# Side-chain requirements for a nanobody against an enterococcal single-stranded DNA-binding protein

The target surface considered here mixes aromatic and aliphatic side chains with charged and polar ones, spread over helices and loops. A binder must cover the nonpolar groups without leaving the others stranded from water and hydrogen-bonding partners. The target is a single-stranded DNA-binding protein from Enterococcus, possibly one domain of it, and the binder is a nanobody. All structures here are modelled, so every effect on binding is a prediction rather than a measurement.

Target sequence: LWFNQYCNLRETTYMRRADLFYQLINELDNLLVNDEFMISDMFKGFVWKKVSKADRLWLGREFLNKVKNNEVKNIKIMEKTSSNKQMYKKI

Starting nanobody: QVQLQESGGGLVQAGGSLRLSCTASGRTLSTFFYGWFRQAPGKDREFVAAIDWYFGPTDNAGSVKGRFTISRDNAKNTVYLQMNSLKPEDTAVYYCAARNVYLVRDPETYDYWGQGTQVTVSS

Modelled complex:
Amino acid sequence: LWFNQYCNLRETTYMRRADLFYQLINELDNLLVNDEFMISDMFKGFVWKKVSKADRLWLGREFLNKVKNNEVKNIKIMEKTSSNKQMYKKI
Amino acid sequence: QVQLQESGGGLVQAGGSLRLSCTASGRTLSTFFYGWFRQAPGKDREFVAAIDWYFGPTDNAGSVKGRFTISRDNAKNTVYLQMNSLKPEDTAVYYCAARNVYLVRDPETYDYWGQGTQVTVSS
């Protein structure tokens, strides 16, 4: 099938990272307008703890870039927390 | 709920080109894959092409590889099918479809469908 054929032709890193991005996007549908979040809120804690540092950094950059480029719509970029975590708001 | 509207169909001579458009309104962020399917009279609906909206990988049916190109424009919420070197056997109603899961070639996995646009290729 297309997905399996695609996976065989591309790095498993791409598939793992795209899956993280899709999980994040799917979870945004559960937010109400004006809910504020950071990316880690959108994953169960035990799942997020197992995501590698490299994948967390990639996801953060990718999501922020797609929000900035209006590819992910209806999300406002908020001030970072005191611990330097990027915050967002559903609008 | 996503609503899909195709346009750009019509009558074209063999060897010609045509570009179909599919505009998505009410699009949710979770609509990750878009595809084009076609159905000729008396035949089953067949896969033509699909695209990963966010990351860009595409897939094309063998029968159209090298002739048709799927693409997208994020600003316009639109998916395109550029059809070159058209043949009479490309005559069909072309449907745009969208889904949020993998297996992009199987029409039964698509959640949202347009109403179709007729493409007729004359010799």
């Amino acid at each position: 099938l297309w997905f399996n054929q695609y996976c065989n032709l591309r790095e498993t890193t791409y598939m793992r990272r795209a899956d993280l991005f899709y999980q994040l996007i799917n979870e945004l549908d559960n937010l109400l307008v004006n809910d504020e979040f950071m990316i880690s809120d959108m994953f169960k804690g035990f799942v997020w703890k197992k995501v590698s540092k490299a994948d967390r950094l990639w996801l953060g950059r990718e999501f922020l870039n797609k929000v900035k480029n209006n590819e992910v719509k209806n999300i406002k970029i908020m001030e970072k927390t005191s611990s330097n975590k990027q915050m967002y708001k559903k609008i | 709920q996503v609503q899909l509207q195709e346009s750009g169909g019509g009558l074209v001579q063999a060897g010609g080109s045509l570009r179909l458009s599919c505009t998505a309104s009410g699009r949710t962020l979770s609509t990750f894959f878009y595809g084009w399917f076609r159905q000729a009279p008396g035949k089953d609906r067949e896969f033509v092409a699909a695209i990963d909206w966010y990351f860009g990988p595409t897939d094309n049916a063998g029968s159209v590889k090298g002739r048709f190109t799927i693409s997208r424009d994020n600003a316009k919420n639109t998916v395109y099918l550029q059809m070159n070197s058209l043949k009479p056997e490309d005559t069909a109603v072309y449907y745009c479809a969208a889904r949020n899961v993998y297996l992009v070639r199987d029409p039964e996995t698509y959640d949202y469908w347009g109403q179709g646009t007729q493409v007729t290729v004359s010799s």

Numbering is sequential along each chain rather than following an antibody scheme. Each mutant is made from, and compared with, the baseline, meaning the best design so far.

## 1. Pro57Gly

Pro57 lies in CDR2 of the starting nanobody, which has no reliable placement on the target and hence no assignable contacts. With glycine, predicted binding is essentially unchanged. The more flexible loop still finds no definite position, and proline stays.

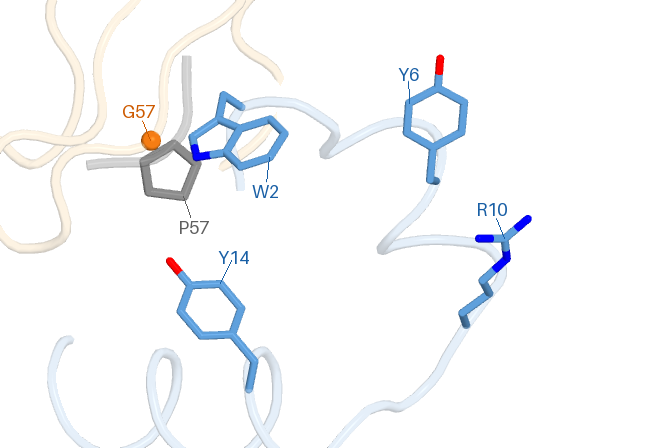
Pro57Gly with target Trp2, Tyr6, Arg10 and Tyr14, showing the old side chain in gray, the new in orange and target residues in blue. The close-ups each come from a single predicted structure, whose polar contacts are dashed; the text counts only contacts that most of the models share.

## 2. Phe32Met and Asp59Trp

These changes replace a CDR1 ring and a CDR2 acid, neither with a known partner. The pair is predicted to be tolerated, without benefit. Docking remains uncertain, and neither is kept.

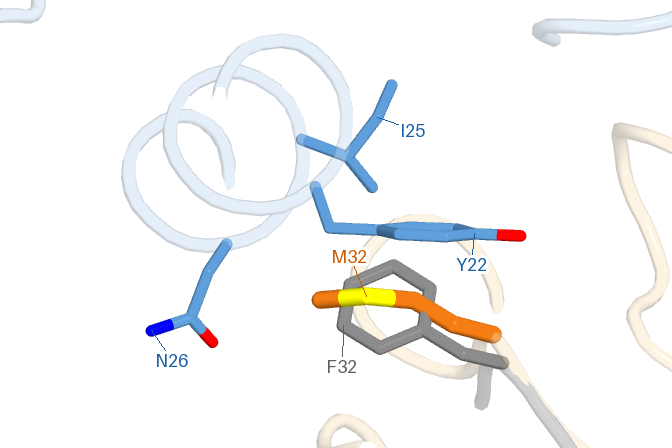
Phe32Met with target Tyr22, Ile25 and Asn26.

## 3. Asn100Tyr

Asn100, in CDR3, likewise has no established contacts. The modelled interaction stays about level. The tyrosine finds no lasting partner, which may explain why the baseline stands.

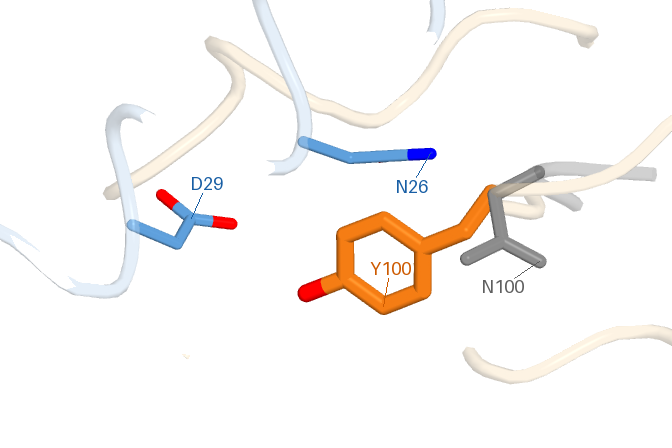
Asn100Tyr with target Asn26 and Asp29.

## 4. Tyr54Ala

This change strips the ring from a CDR2 residue whose partners are unresolved. The mutant is predicted to bind worse and is discarded. Its placement is also uncertain, so the ring's usefulness can only be inferred.

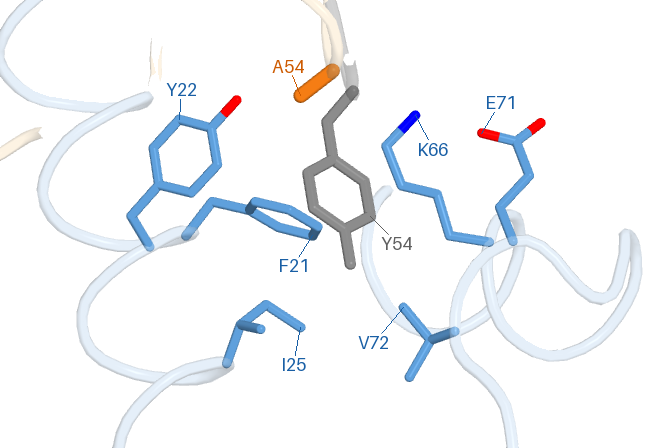
Tyr54Ala with target residues including Phe21, Tyr22 and Lys66.

## 5. Asp52Gln

Asp52, another CDR2 residue without defined contacts, becomes longer and neutral. Predicted binding is weaker, and aspartate stays. No dependable complex emerges to show whether length or charge matters.

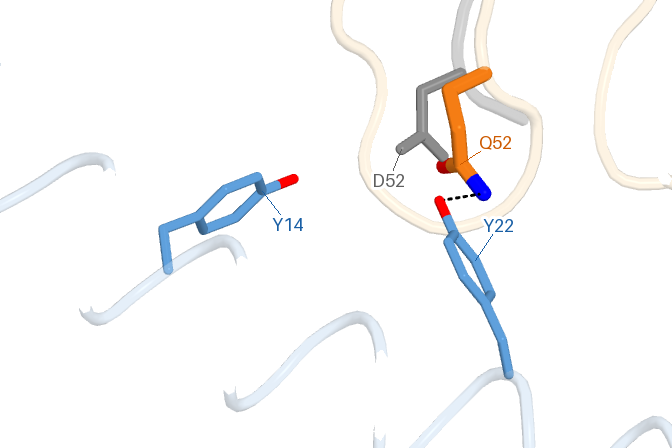
Asp52Gln with target Tyr14 and Tyr22.

## 6. Leu103Ile

In CDR3, Leu103, as yet without a known partner, is exchanged for its isomer. The change is predicted to be neutral. Isoleucine rests against target Trp2, apparently to little effect, and is not adopted.

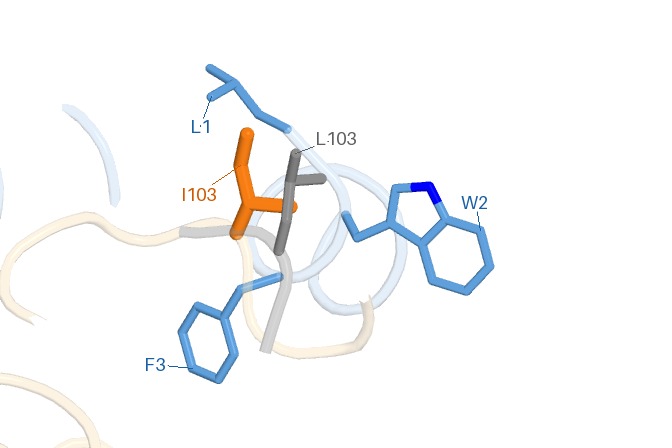
Leu103Ile with target Leu1, Trp2 and Phe3.

## 7. Ser30Lys

Ser30 in CDR1, also without assignable contacts, gives way to a long, positive side chain. The modelled interaction gets stronger, and this mutant becomes the baseline. The nanobody now has a credible placement, with Lys30 lying against target Asn26 and Asp29 and forming a salt bridge to the latter. That charge pair probably helps to position CDR1.

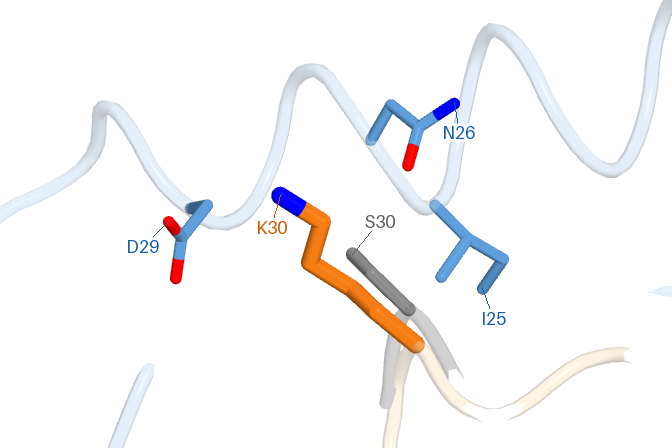
Ser30Lys with target Ile25, Asn26 and Asp29.

## 8. Phe32His and Leu103Gly

In this baseline, Phe32 covers target Tyr22, Ile25 and Asn26, while Leu103 touches target Asn4. Together the changes are predicted to diminish binding, and both are dropped. The placement becomes uncertain again; a more polar ring, a looser CDR3 or both could be responsible.

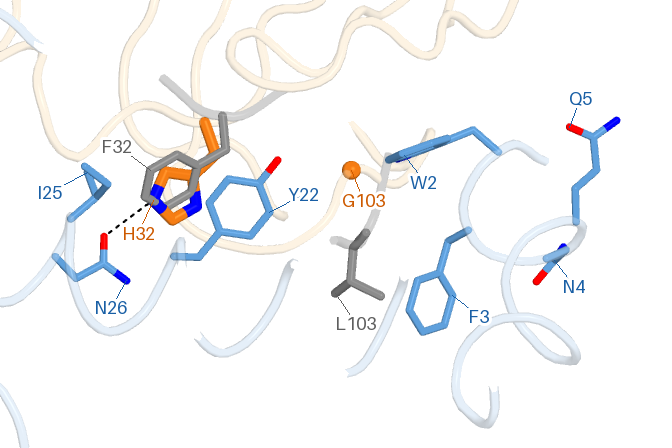
Phe32His and Leu103Gly with target residues including Asn4, Tyr22, Ile25 and Asn26.

## 9. Tyr102Arg

Tyr102 in CDR3 leans on target Tyr22. Arginine is predicted to boost binding and is carried forward. It contacts target Tyr14 and Met15, hydrogen-bonds to Tyr14 and forms a salt bridge with Asp19, while the binder's Pro57 gains contact with target Leu9. Arginine plausibly suits this helix because its chain covers nonpolar surface while its tip reaches the acid.

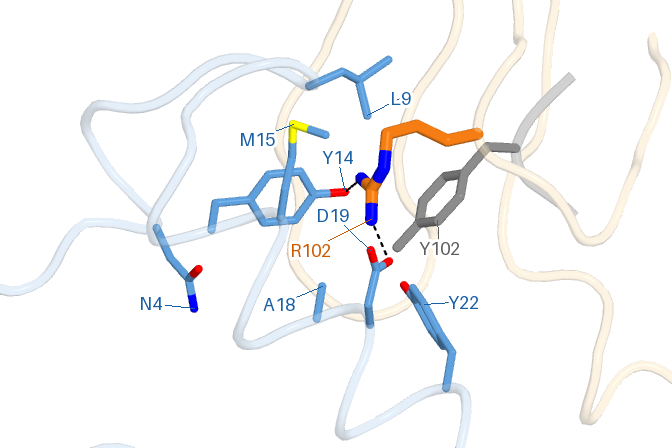
Tyr102Arg with target residues including Tyr14, Met15, Asp19 and Tyr22.

## 10. Leu29Gln

Leu29 in CDR1 sits against target Ile25 and Val72. The glutamine mutant is predicted to bind better and becomes the baseline. It gives up Ile25, keeps Val72 and hydrogen-bonds to the backbone of target Lys73. Satisfying this loop backbone seems to outweigh the lost nonpolar contact.

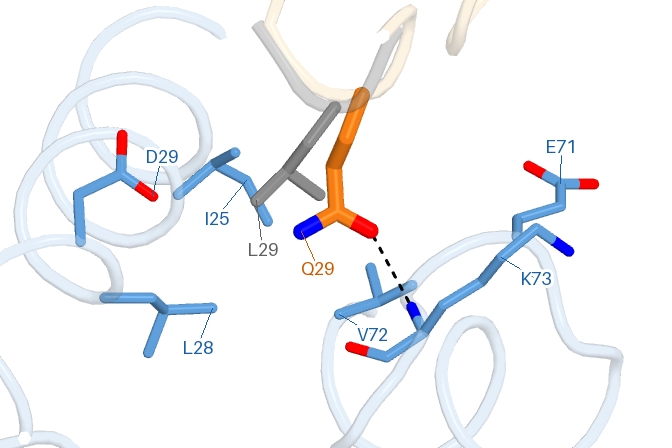
Leu29Gln with target residues including Ile25, Val72 and Lys73.

## 11. Asp52Met

Asp52 now nestles against target Tyr14 and Tyr22, hydrogen-bonding to both. With methionine, predicted binding is far weaker, and the change is rejected. No reliable placement survives. Since glutamine also fared poorly, the two hydroxyls probably call for a short, charged acceptor.

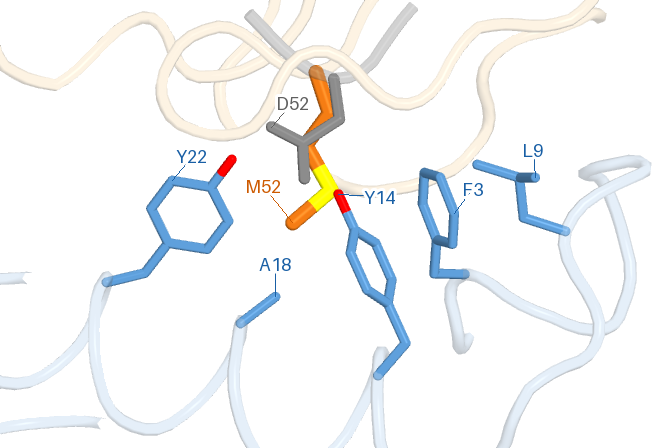
Asp52Met with target residues including Tyr14 and Tyr22.

## 12. Phe32Asn and Phe33Leu

Phe32 contacts target Tyr22, Ile25 and Asn26, and its CDR1 neighbour Phe33 contacts target Leu9 and Tyr22. Replacing both is predicted to be severely damaging, so the baseline stands. The model loses its defined complex, perhaps because both rings around target Tyr22 are gone, though their shares cannot be separated.

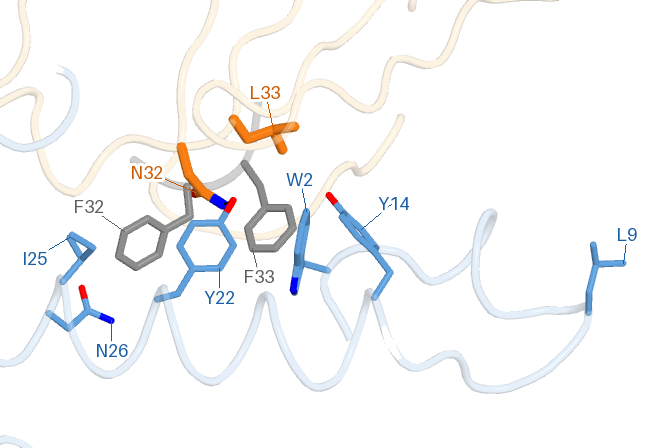
Phe32Asn and Phe33Leu with target residues including Leu9, Tyr22, Ile25 and Asn26.

## 13. Tyr54Leu

Tyr54 now spans target Phe21, Tyr22, Lys66 and Glu71. With leucine, the modelled interaction gets much weaker, and tyrosine is retained. The docking is no longer trustworthy. Taken with the alanine result, this suggests that the site needs a broad ring, not merely a hydrophobic group.

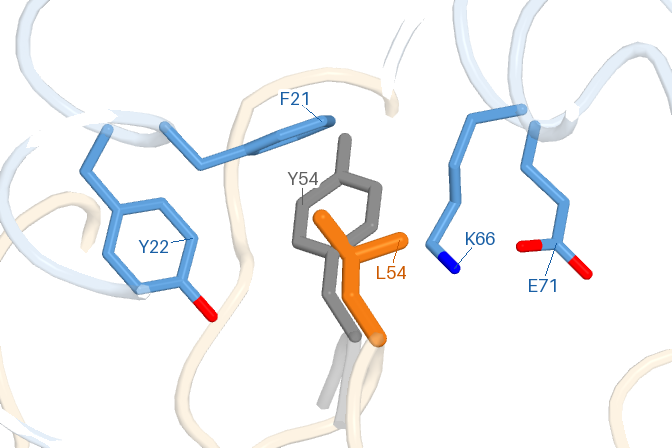
Tyr54Leu with target Phe21, Tyr22, Lys66 and Glu71.

## 14. Phe32Met and Tyr54Leu

This mutant removes two rings that share target Tyr22, one also reaching Ile25 and Asn26, the other Phe21, Lys66 and Glu71. It is predicted to bind far worse and is set aside. Its placement is unresolved, but Tyr54Leu alone has a similar effect, so little can be concluded about methionine.

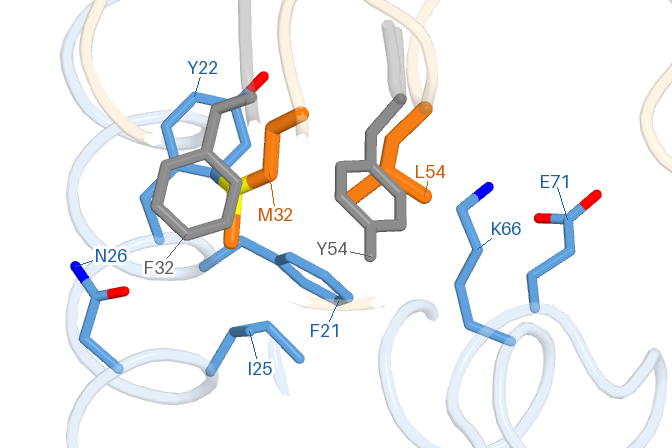
Tyr54Leu and Phe32Met with target residues including Phe21, Tyr22, Ile25 and Lys66.

## 15. Thr31Leu and Leu103Asp

Neither Thr31 in CDR1 nor Leu103 in CDR3 consistently touches the target in this baseline. The pair is predicted to be advantageous, and both are carried forward. The new residues make no steady contact either. Elsewhere, the binder's Phe55 gains target Phe3, its Thr58 forms a backbone-to-backbone hydrogen bond with target Cys7, and its Tyr54 loses target Glu71. The benefit may be indirect and cannot be assigned to either change.

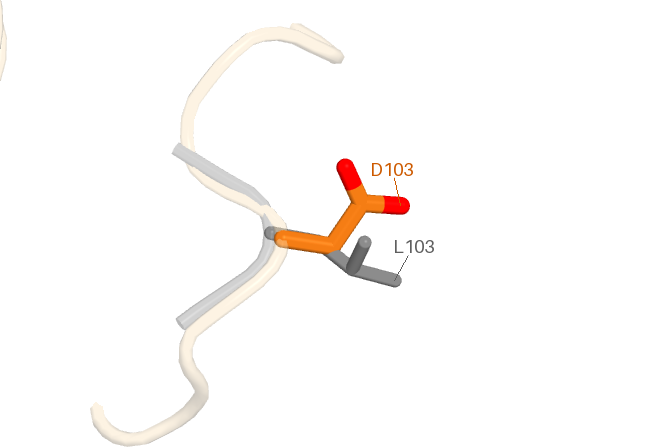
Leu103Asp, with no target residue near enough to be drawn.

## 16. Gly56Val

Gly56 in CDR2 only grazes target Asn4 and Gln5. Valine is predicted to diminish binding and is not kept. It finds no stable partner, and the nanobody shifts, separating its Phe33, Phe55 and Pro57 from target Leu9, Phe3 and Cys7, respectively. The loop may need a backbone shape that a branched residue disfavors.

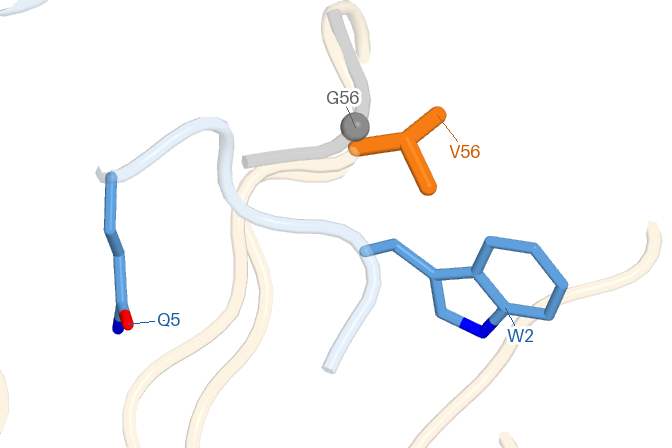
Gly56Val with target Trp2 and Gln5.

## The resulting design and the demands of the site

Mutant 15 is the best overall, combining Leu29Gln, Ser30Lys, Thr31Leu, Tyr102Arg and Leu103Asp. It is predicted to bind far better than the starting nanobody, with a confidently modelled interface.

Final nanobody: QVQLQESGGGLVQAGGSLRLSCTASGRTQKLFFYGWFRQAPGKDREFVAAIDWYFGPTDNAGSVKGRFTISRDNAKNTVYLQMNSLKPEDTAVYYCAARNVRDVRDPETYDYWGQGTQVTVSS

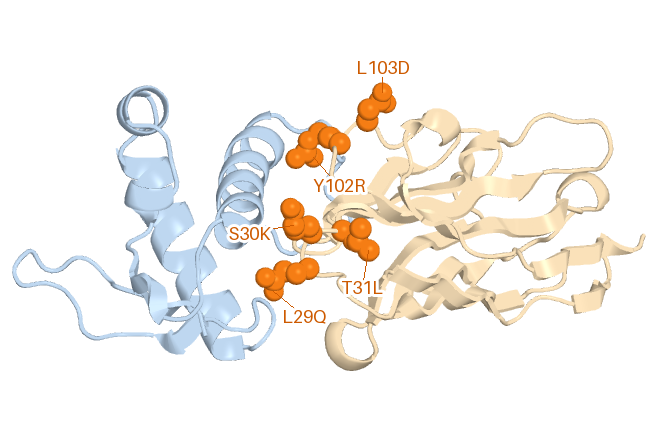
The final complex, with the target in pale blue, the binder in pale orange and side chains that differ from the start as orange spheres.

The predictions favor an aromatic core around target Tyr22, supplied by the binder's Phe32, Phe33, Tyr54 and Phe55. Support is clearest for Tyr54. Phe32 and Phe33 are changed only in paired mutants, and Phe55, which reaches target residues including Phe3, Phe21 and Trp58, is untested. Within this core, the models favor the short carboxylate of Asp52, bridging target Tyr14 and Tyr22.

Around the core, they favor positive side chains at binder positions 30 and 102, facing target Asp29 and Asp19, and a hydrogen-bonding amide at 29, facing the target's Lys73 backbone. Glycine at 56 appears to help seat CDR2, where Thr58 pairs with the backbone of target Cys7 and Leu9. The predictions argue against branching at 56, longer neutral residues at 52, an aliphatic residue at 54, and removing the rings at 32 and 33 together.